User: The target is a bacterial phage tail protein: MSKKPKTFKTLSLNTLPKVTAASLVEVVEVPEFGEGMTVNARPLTVEYHSLLGMYLAMMGVDANQNGGQPPKHAAAAYQAMNAALGSYDDDGNLVFGVTPDEAIVRVRSLPAQYGPAIRRISAVVTRLTGNNNPQRSVEEAEKN

The starting nanobody, numbered sequentially along its chain, is: EVQLVESGGGLVQAGGSLRLSCVASGITLKDSIIAWYRQPPGNERDWVATIYHSYEAPADSVKGRFTVSRDNAKNTLYLQMNSLEPEDTATYYCWDFLNEIWGQGTLVTVSS

Modelled complex:
Amino acid sequence: MSKKPKTFKTLSLNTLPKVTAASLVEVVEVPEFGEGMTVNARPLTVEYHSLLGMYLAMMGVDANQNGGQPPKHAAAAYQAMNAALGSYDDDGNLVFGVTPDEAIVRVRSLPAQYGPAIRRISAVVTRLTGNNNPQRSVEEAEKN
Amino acid sequence: EVQLVESGGGLVQAGGSLRLSCVASGITLKDSIIAWYRQPPGNERDWVATIYHSYEAPADSVKGRFTVSRDNAKNTLYLQMNSLEPEDTATYYCWDFLNEIWGQGTLVTVSS
Repeated sequence: MSKKPKTFKTLSLNTLPKVTAASLVEVVEVPEFGEGMTVNARPLTVEYHSLLGMYLAMMGVDANQNGGQPPKHAAAAYQAMNAALGSYDDDGNLVFGVTPDEAIVRVRSLPAQYGPAIRRISAVVTRLTGNNNPQRSVEEAEKN
Repeated sequence: EVQLVESGGGLVQAGGSLRLSCVASGITLKDSIIAWYRQPPGNERDWVATIYHSYEAPADSVKGRFTVSRDNAKNTLYLQMNSLEPEDTATYYCWDFLNEIWGQGTLVTVSS
């Protein structure tokens, strides 16, 4: 017992990060929607990340039912989902819809001229979601 | 230019384990969606697993036996295959979802 660290800290409600913290939000310019237009990109929430993960799993299942061919346009669908679920206005509301499902449908229905904005937002949301992504196992982390 | 290079394939007896590697260049794996596929001899490709950040979705046929992981410092994805069976014999490919790029493949043969 004396050799184990006893300095662990307990997470509390008061120490949870704010969703608007600067390290969790990045402004993305979207001039395709008008000069000077921006959105606030955020990492996907636990729920939205899980929803995207389920979609990615479904695409793998569909590939197996289609001769092992990855679905066409899957990258565009992924990018649309990221932009839909990770774009917020200054009031903390989703930009592209009132609900997540509405936002996804709206982004996927946008005219092609908006595609570059959607890809730009998606890249930022992906990077923010991956920050602090675990890249080493717990057993590799020998703590002092 | 995006490239994926698989390695680690070989001959292994049933019940054994093997770890495959997929080394990427031209992309950053931390921000990528990579999938493992396999093609048994004389058959079509099968999806094996997808990894996206910490999310992993294995196909039902390998769930509980195969695990995907990555080493971002080496820009390398791993497929740990345990409890191998002869039906796992295949050429294994990694596939980059966003760029739609395949690796060259690495052959795994599981003998009884």

Expert: All structures and changes in binding described here are computed, not measured.

User: Is binding lost with L98W in the binder?

Expert: Yes, predicted binding declines, so the starting design remains the template. In CDR3, L98 rests against target A75 and Y78. The mutant cannot be placed reliably, so its contacts are unknown, but tryptophan may be too bulky here.

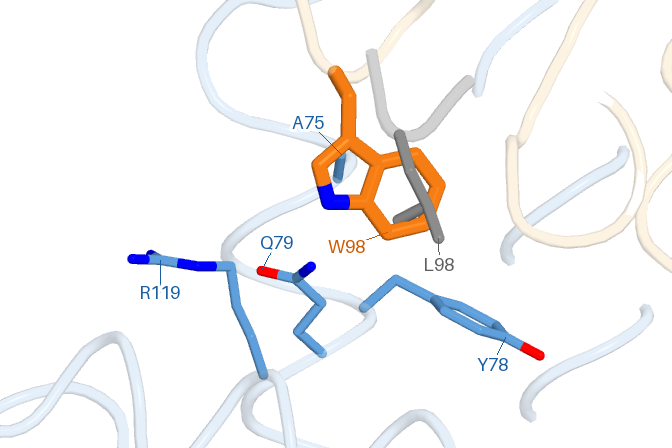
L98W near target A75, Y78 and Q79, with the old side chain gray, the new one orange and target residues blue. Here and below, any dashes link polar atoms that lie close in one sampled model; the description keeps to bonds found in a majority of the models.

User: Should I expect L98R to leave binding intact, or change it?

Expert: Expect a large change for the worse, so L98 stays. Again no dependable arrangement emerges. A long, charged arginine probably suits the patch at target A75 and Y78 poorly.

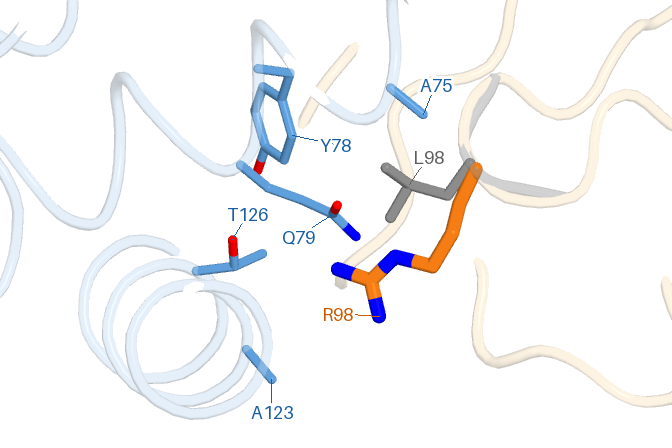
L98R, overlaid on the template's pose, near target A75, Y78 and Q79.

User: Is H53Y a gain or a loss?

Expert: A predicted loss, and it is dropped. H53 in CDR2 hydrogen-bonds to the backbone of target T126 and G130 and lies against both and T129. The mutant's placement is uncertain, but tyrosine may be unable to reproduce histidine's bonding geometry.

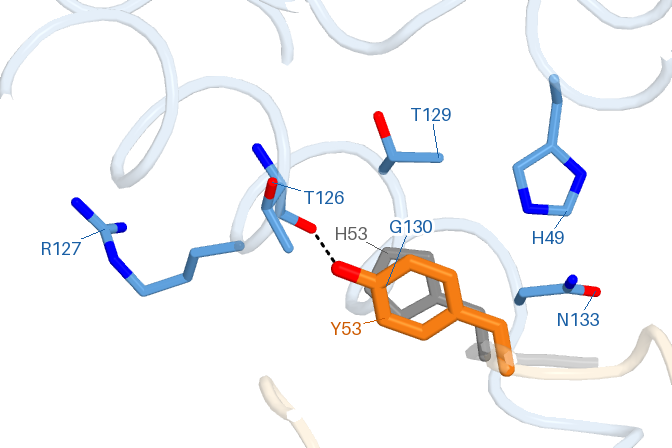
H53Y beside target T126, T129 and G130.

User: Is it true that D31W/F97I binds more poorly than the template?

Expert: No, predicted binding is comparable, and the template stands. In CDR1, D31 only grazes target T126 and R127, whereas W31 covers these plus G130 and N131. In CDR3, F97 meets target L56, M59, A74, A75 and Y78, while I97 keeps only A74. Binder H53 and Y55 also lose hydrogen bonds to target G130 and G53, respectively. Gains and losses may cancel.

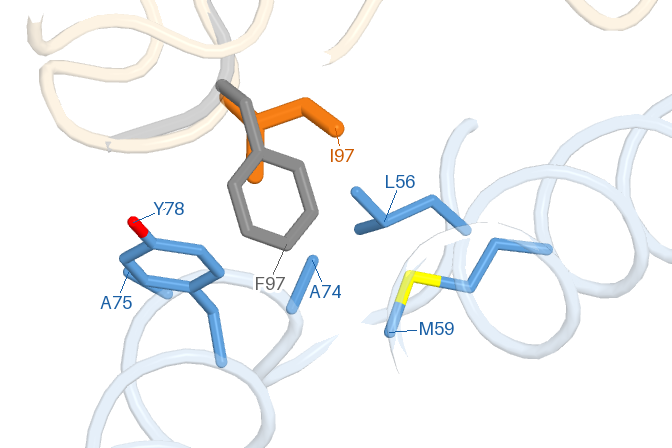
F97I among target L56, M59, A74, A75 and Y78.

User: How should K30H rank against the template?

Expert: Below it in predicted binding, so K30 stays. This CDR1 lysine only brushes target R127, G130 and N131, and the mutant has no trustworthy placement, so the contacts do not explain the decline.

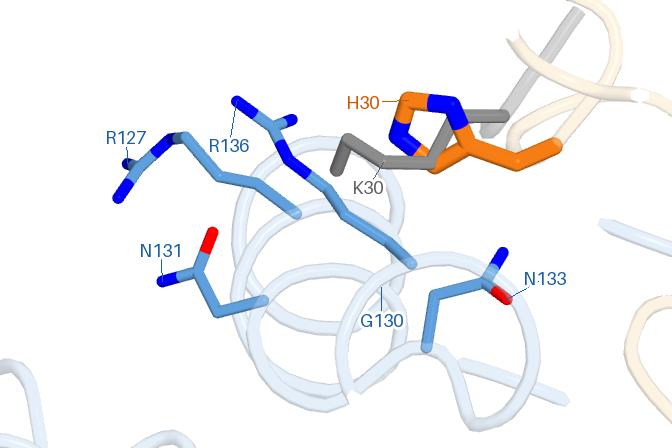
K30H near target R127, G130 and N131.

User: Does D31N/S54Y raise, lower or preserve binding?

Expert: It preserves predicted binding, and neither mutation is kept. Binder N31 remains peripheral, skimming target T126 and G130. In CDR2, S54 has no stable contact, while Y54 reaches target H49 and N133. Binder Y55 gains contact with target M54 but loses its hydrogen bond to target G53, perhaps offsetting the added packing.

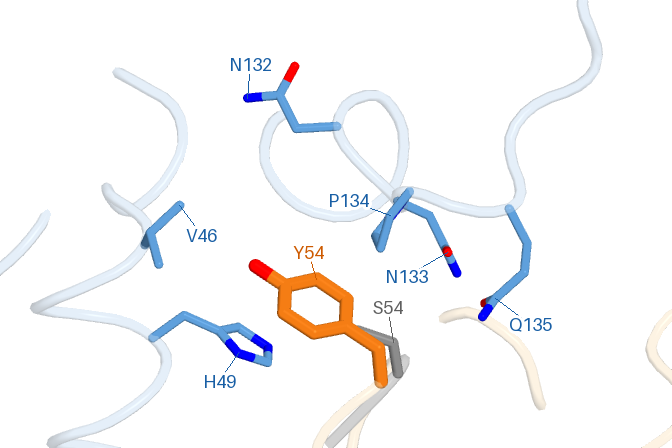
S54Y near target H49 and N133.

User: Is binding lost with Y52E?

Expert: No, predicted binding improves, and this mutant becomes the template. In CDR2, Y52 touches target H49, L52, L56 and Y78, hydrogen-bonding to Y78. Glutamate keeps that bond and the packing against L56 and Y78, and adds a hydrogen bond to target H49. Its carboxylate seems well suited to bridging these polar side chains.

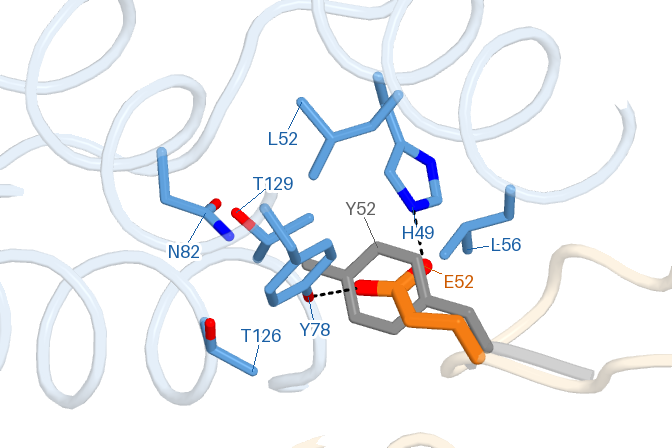
Y52E among target H49, L52, L56 and Y78.

User: Should I expect I51V/F97M to change binding?

Expert: Yes, expect a change for the better, and both mutations join the template. Neither I51 nor V51 in CDR2 steadily touches the target. In the Y52E template, binder F97 contacts only target L56, whereas M97 also reaches M59, A74, A75 and Y78. Binder Y55 gains contact with target L56 as binder I33 loses it. Flexible methionine may fit this hydrophobic patch better, though neither mutation is tested alone.

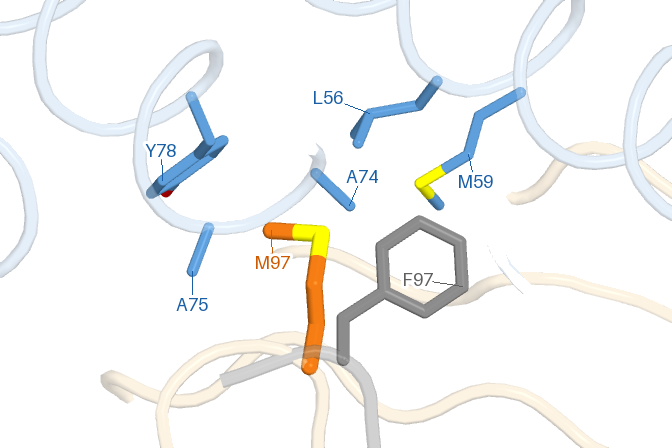
F97M among target L56, M59, A74, A75 and Y78.

User: Is E52A a gain or a loss?

Expert: A predicted loss, so E52 stays. Alanine gives up the hydrogen bonds to target H49 and Y78 and hardly reaches L56 or Y78, supporting the idea that the polar bridge matters. Binder D31 also loses contact with target R127, and binder R45 its backbone hydrogen bond with target G68.

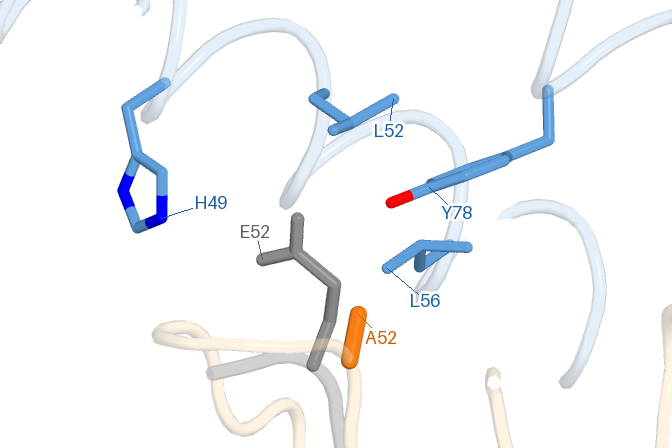
E52A near target H49, L56 and Y78.

User: My colleague thinks A57Y binds more poorly than the template. Does it?

Expert: No, it is predicted to bind more strongly and becomes the template. Binder A57 in CDR2 touches only the target's own A57, while tyrosine spans target G53, L56 and A57. The small glycine and alanine probably leave room for a ring against the helix. Meanwhile, binder Y55 trades its packing and hydrogen bond at target G53 for contact with target H49, and binder E52 stops packing against target Y78.

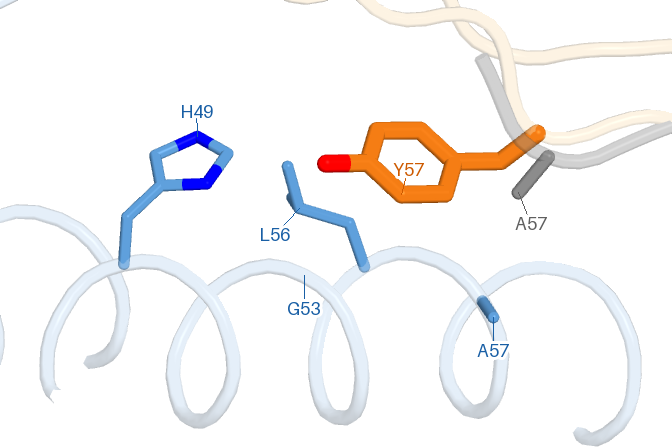
Binder A57Y beside target G53, L56 and A57.

User: How should D31S/L98T rank against the template?

Expert: Level with it in predicted binding, so the template is unchanged. Binder S31 loses aspartate's contact with target R127, and T98 merely grazes target A75, where leucine meets both A75 and Y78. Elsewhere, binder W47 and E52 gain packing while H53 loses some. A smaller residue at 98 appears tolerable, at least in this pairing.

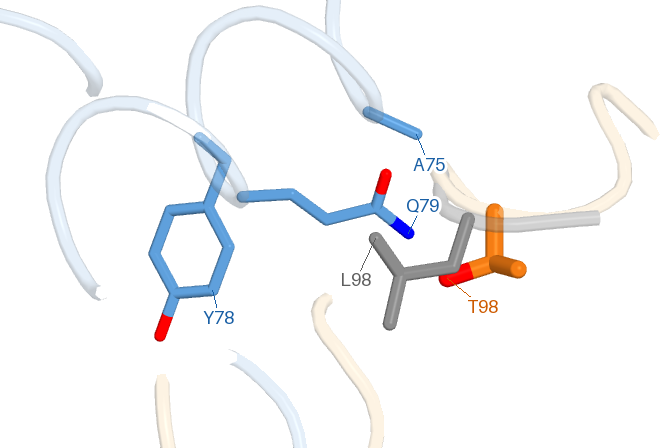
L98T near target A75, Y78 and Q79.

User: Does D31Y/Y57S raise, lower or preserve binding?

Expert: It sharply lowers predicted binding and is dropped. Binder Y31 retains contact with target R127 and adds a hydrogen bond to N131, but S57 loses target G53 and L56, keeping only A57. Binder I33, E52 and Y55 gain packing. Losing the ring at 57 is a plausible cause, although this pair does not isolate it.

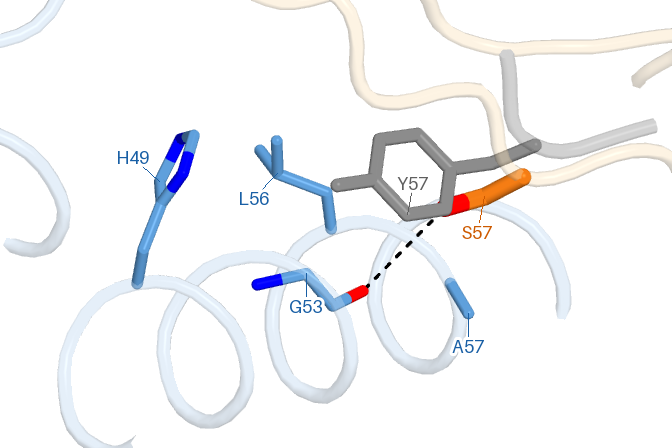
Y57S beside target G53, L56 and A57.

User: Is binding lost with Y57P?

Expert: Yes, predicted binding falls steeply, so Y57 stays. Of tyrosine's target partners, proline retains only A57. The binder shifts, bringing its T50 against target L56 and its Y55 against target G53. Proline lacks the broad aromatic face and may also distort the backbone.

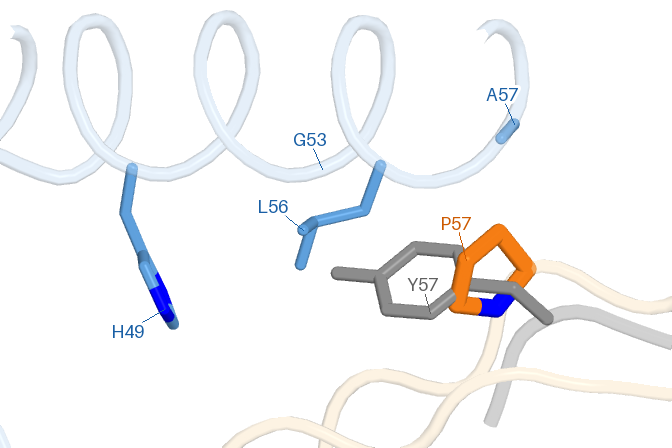
Y57P beside target G53, L56 and A57.

User: Should I expect D31V/T50I to leave binding intact?

Expert: No, expect it to become much worse, and the template stands. Binder V31 keeps the contact with target R127. In CDR2, T50 only brushes target M59, while I50 presses against L56 and M59, and binder W47 and E52 gain packing too. These added contacts do not explain the loss, and either mutation could be responsible.

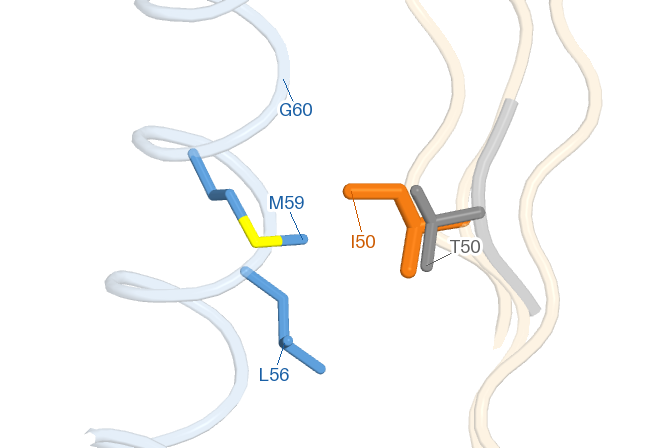
T50I near target L56, M59 and G60.

User: Is Y57E a gain or a loss?

Expert: A large predicted loss, so it is not kept. Glutamate touches target A57 but loses G53 and L56, the binder shifts, and its D31 leaves target R127. A charge is probably a poor substitute for a ring on this nonpolar surface.

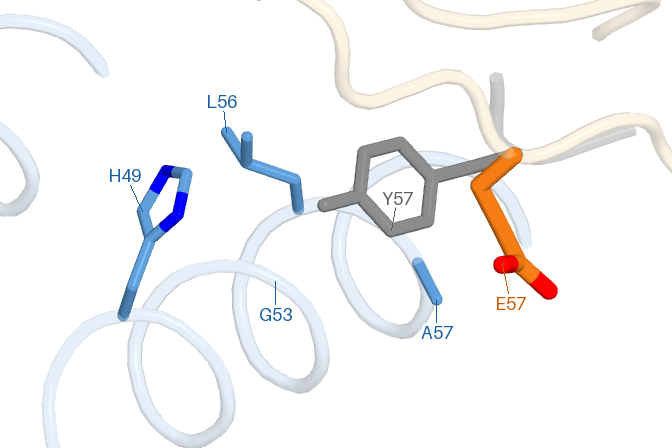
Y57E beside target G53, L56 and A57.

User: Which design is best overall?

Expert: The I51V/Y52E/A57Y/F97M mutant, which has a confidently modelled interface and is predicted to bind far better than the start: EVQLVESGGGLVQAGGSLRLSCVASGITLKDSIIAWYRQPPGNERDWVATVEHSYEYPADSVKGRFTVSRDNAKNTLYLQMNSLEPEDTATYYCWDMLNEIWGQGTLVTVSS

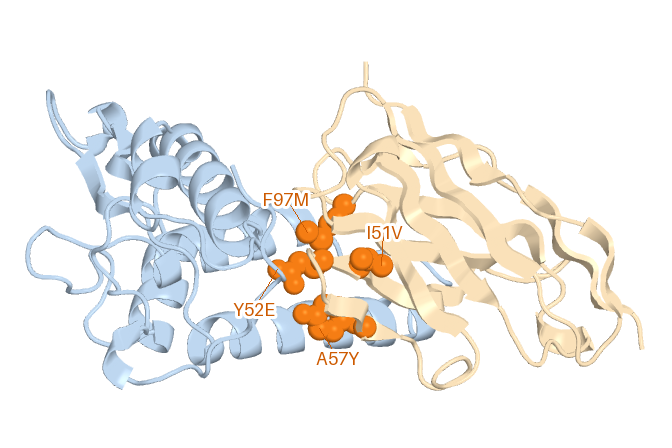
The final complex, with the target pale blue, the binder pale orange and side chains that differ from the start as orange spheres.

User: What does this target want from a binder?

Expert: The predictions favor glutamate at binder 52 to hydrogen-bond with target H49, and an aromatic tyrosine at 57 across target G53, L56 and A57. Alongside binder V51, they favor flexible, hydrophobic methionine at 97 against target L56, M59, A74, A75 and Y78.

They also favor keeping binder H53 at the backbone of target T126 and a modestly sized residue at binder 98. The binder's framework supplies further contacts, untested by mutation: Y37, W95 and W102 meet target P70, while R45 and W47 hydrogen-bond to target G68 and N64, respectively.

In the binder, the predictions disfavor tryptophan or arginine at 98, alanine at 52, tyrosine at 53, histidine at 30, loss of the ring at 57, and the D31V/T50I pair. Extra contacts alone do not reliably improve predicted binding.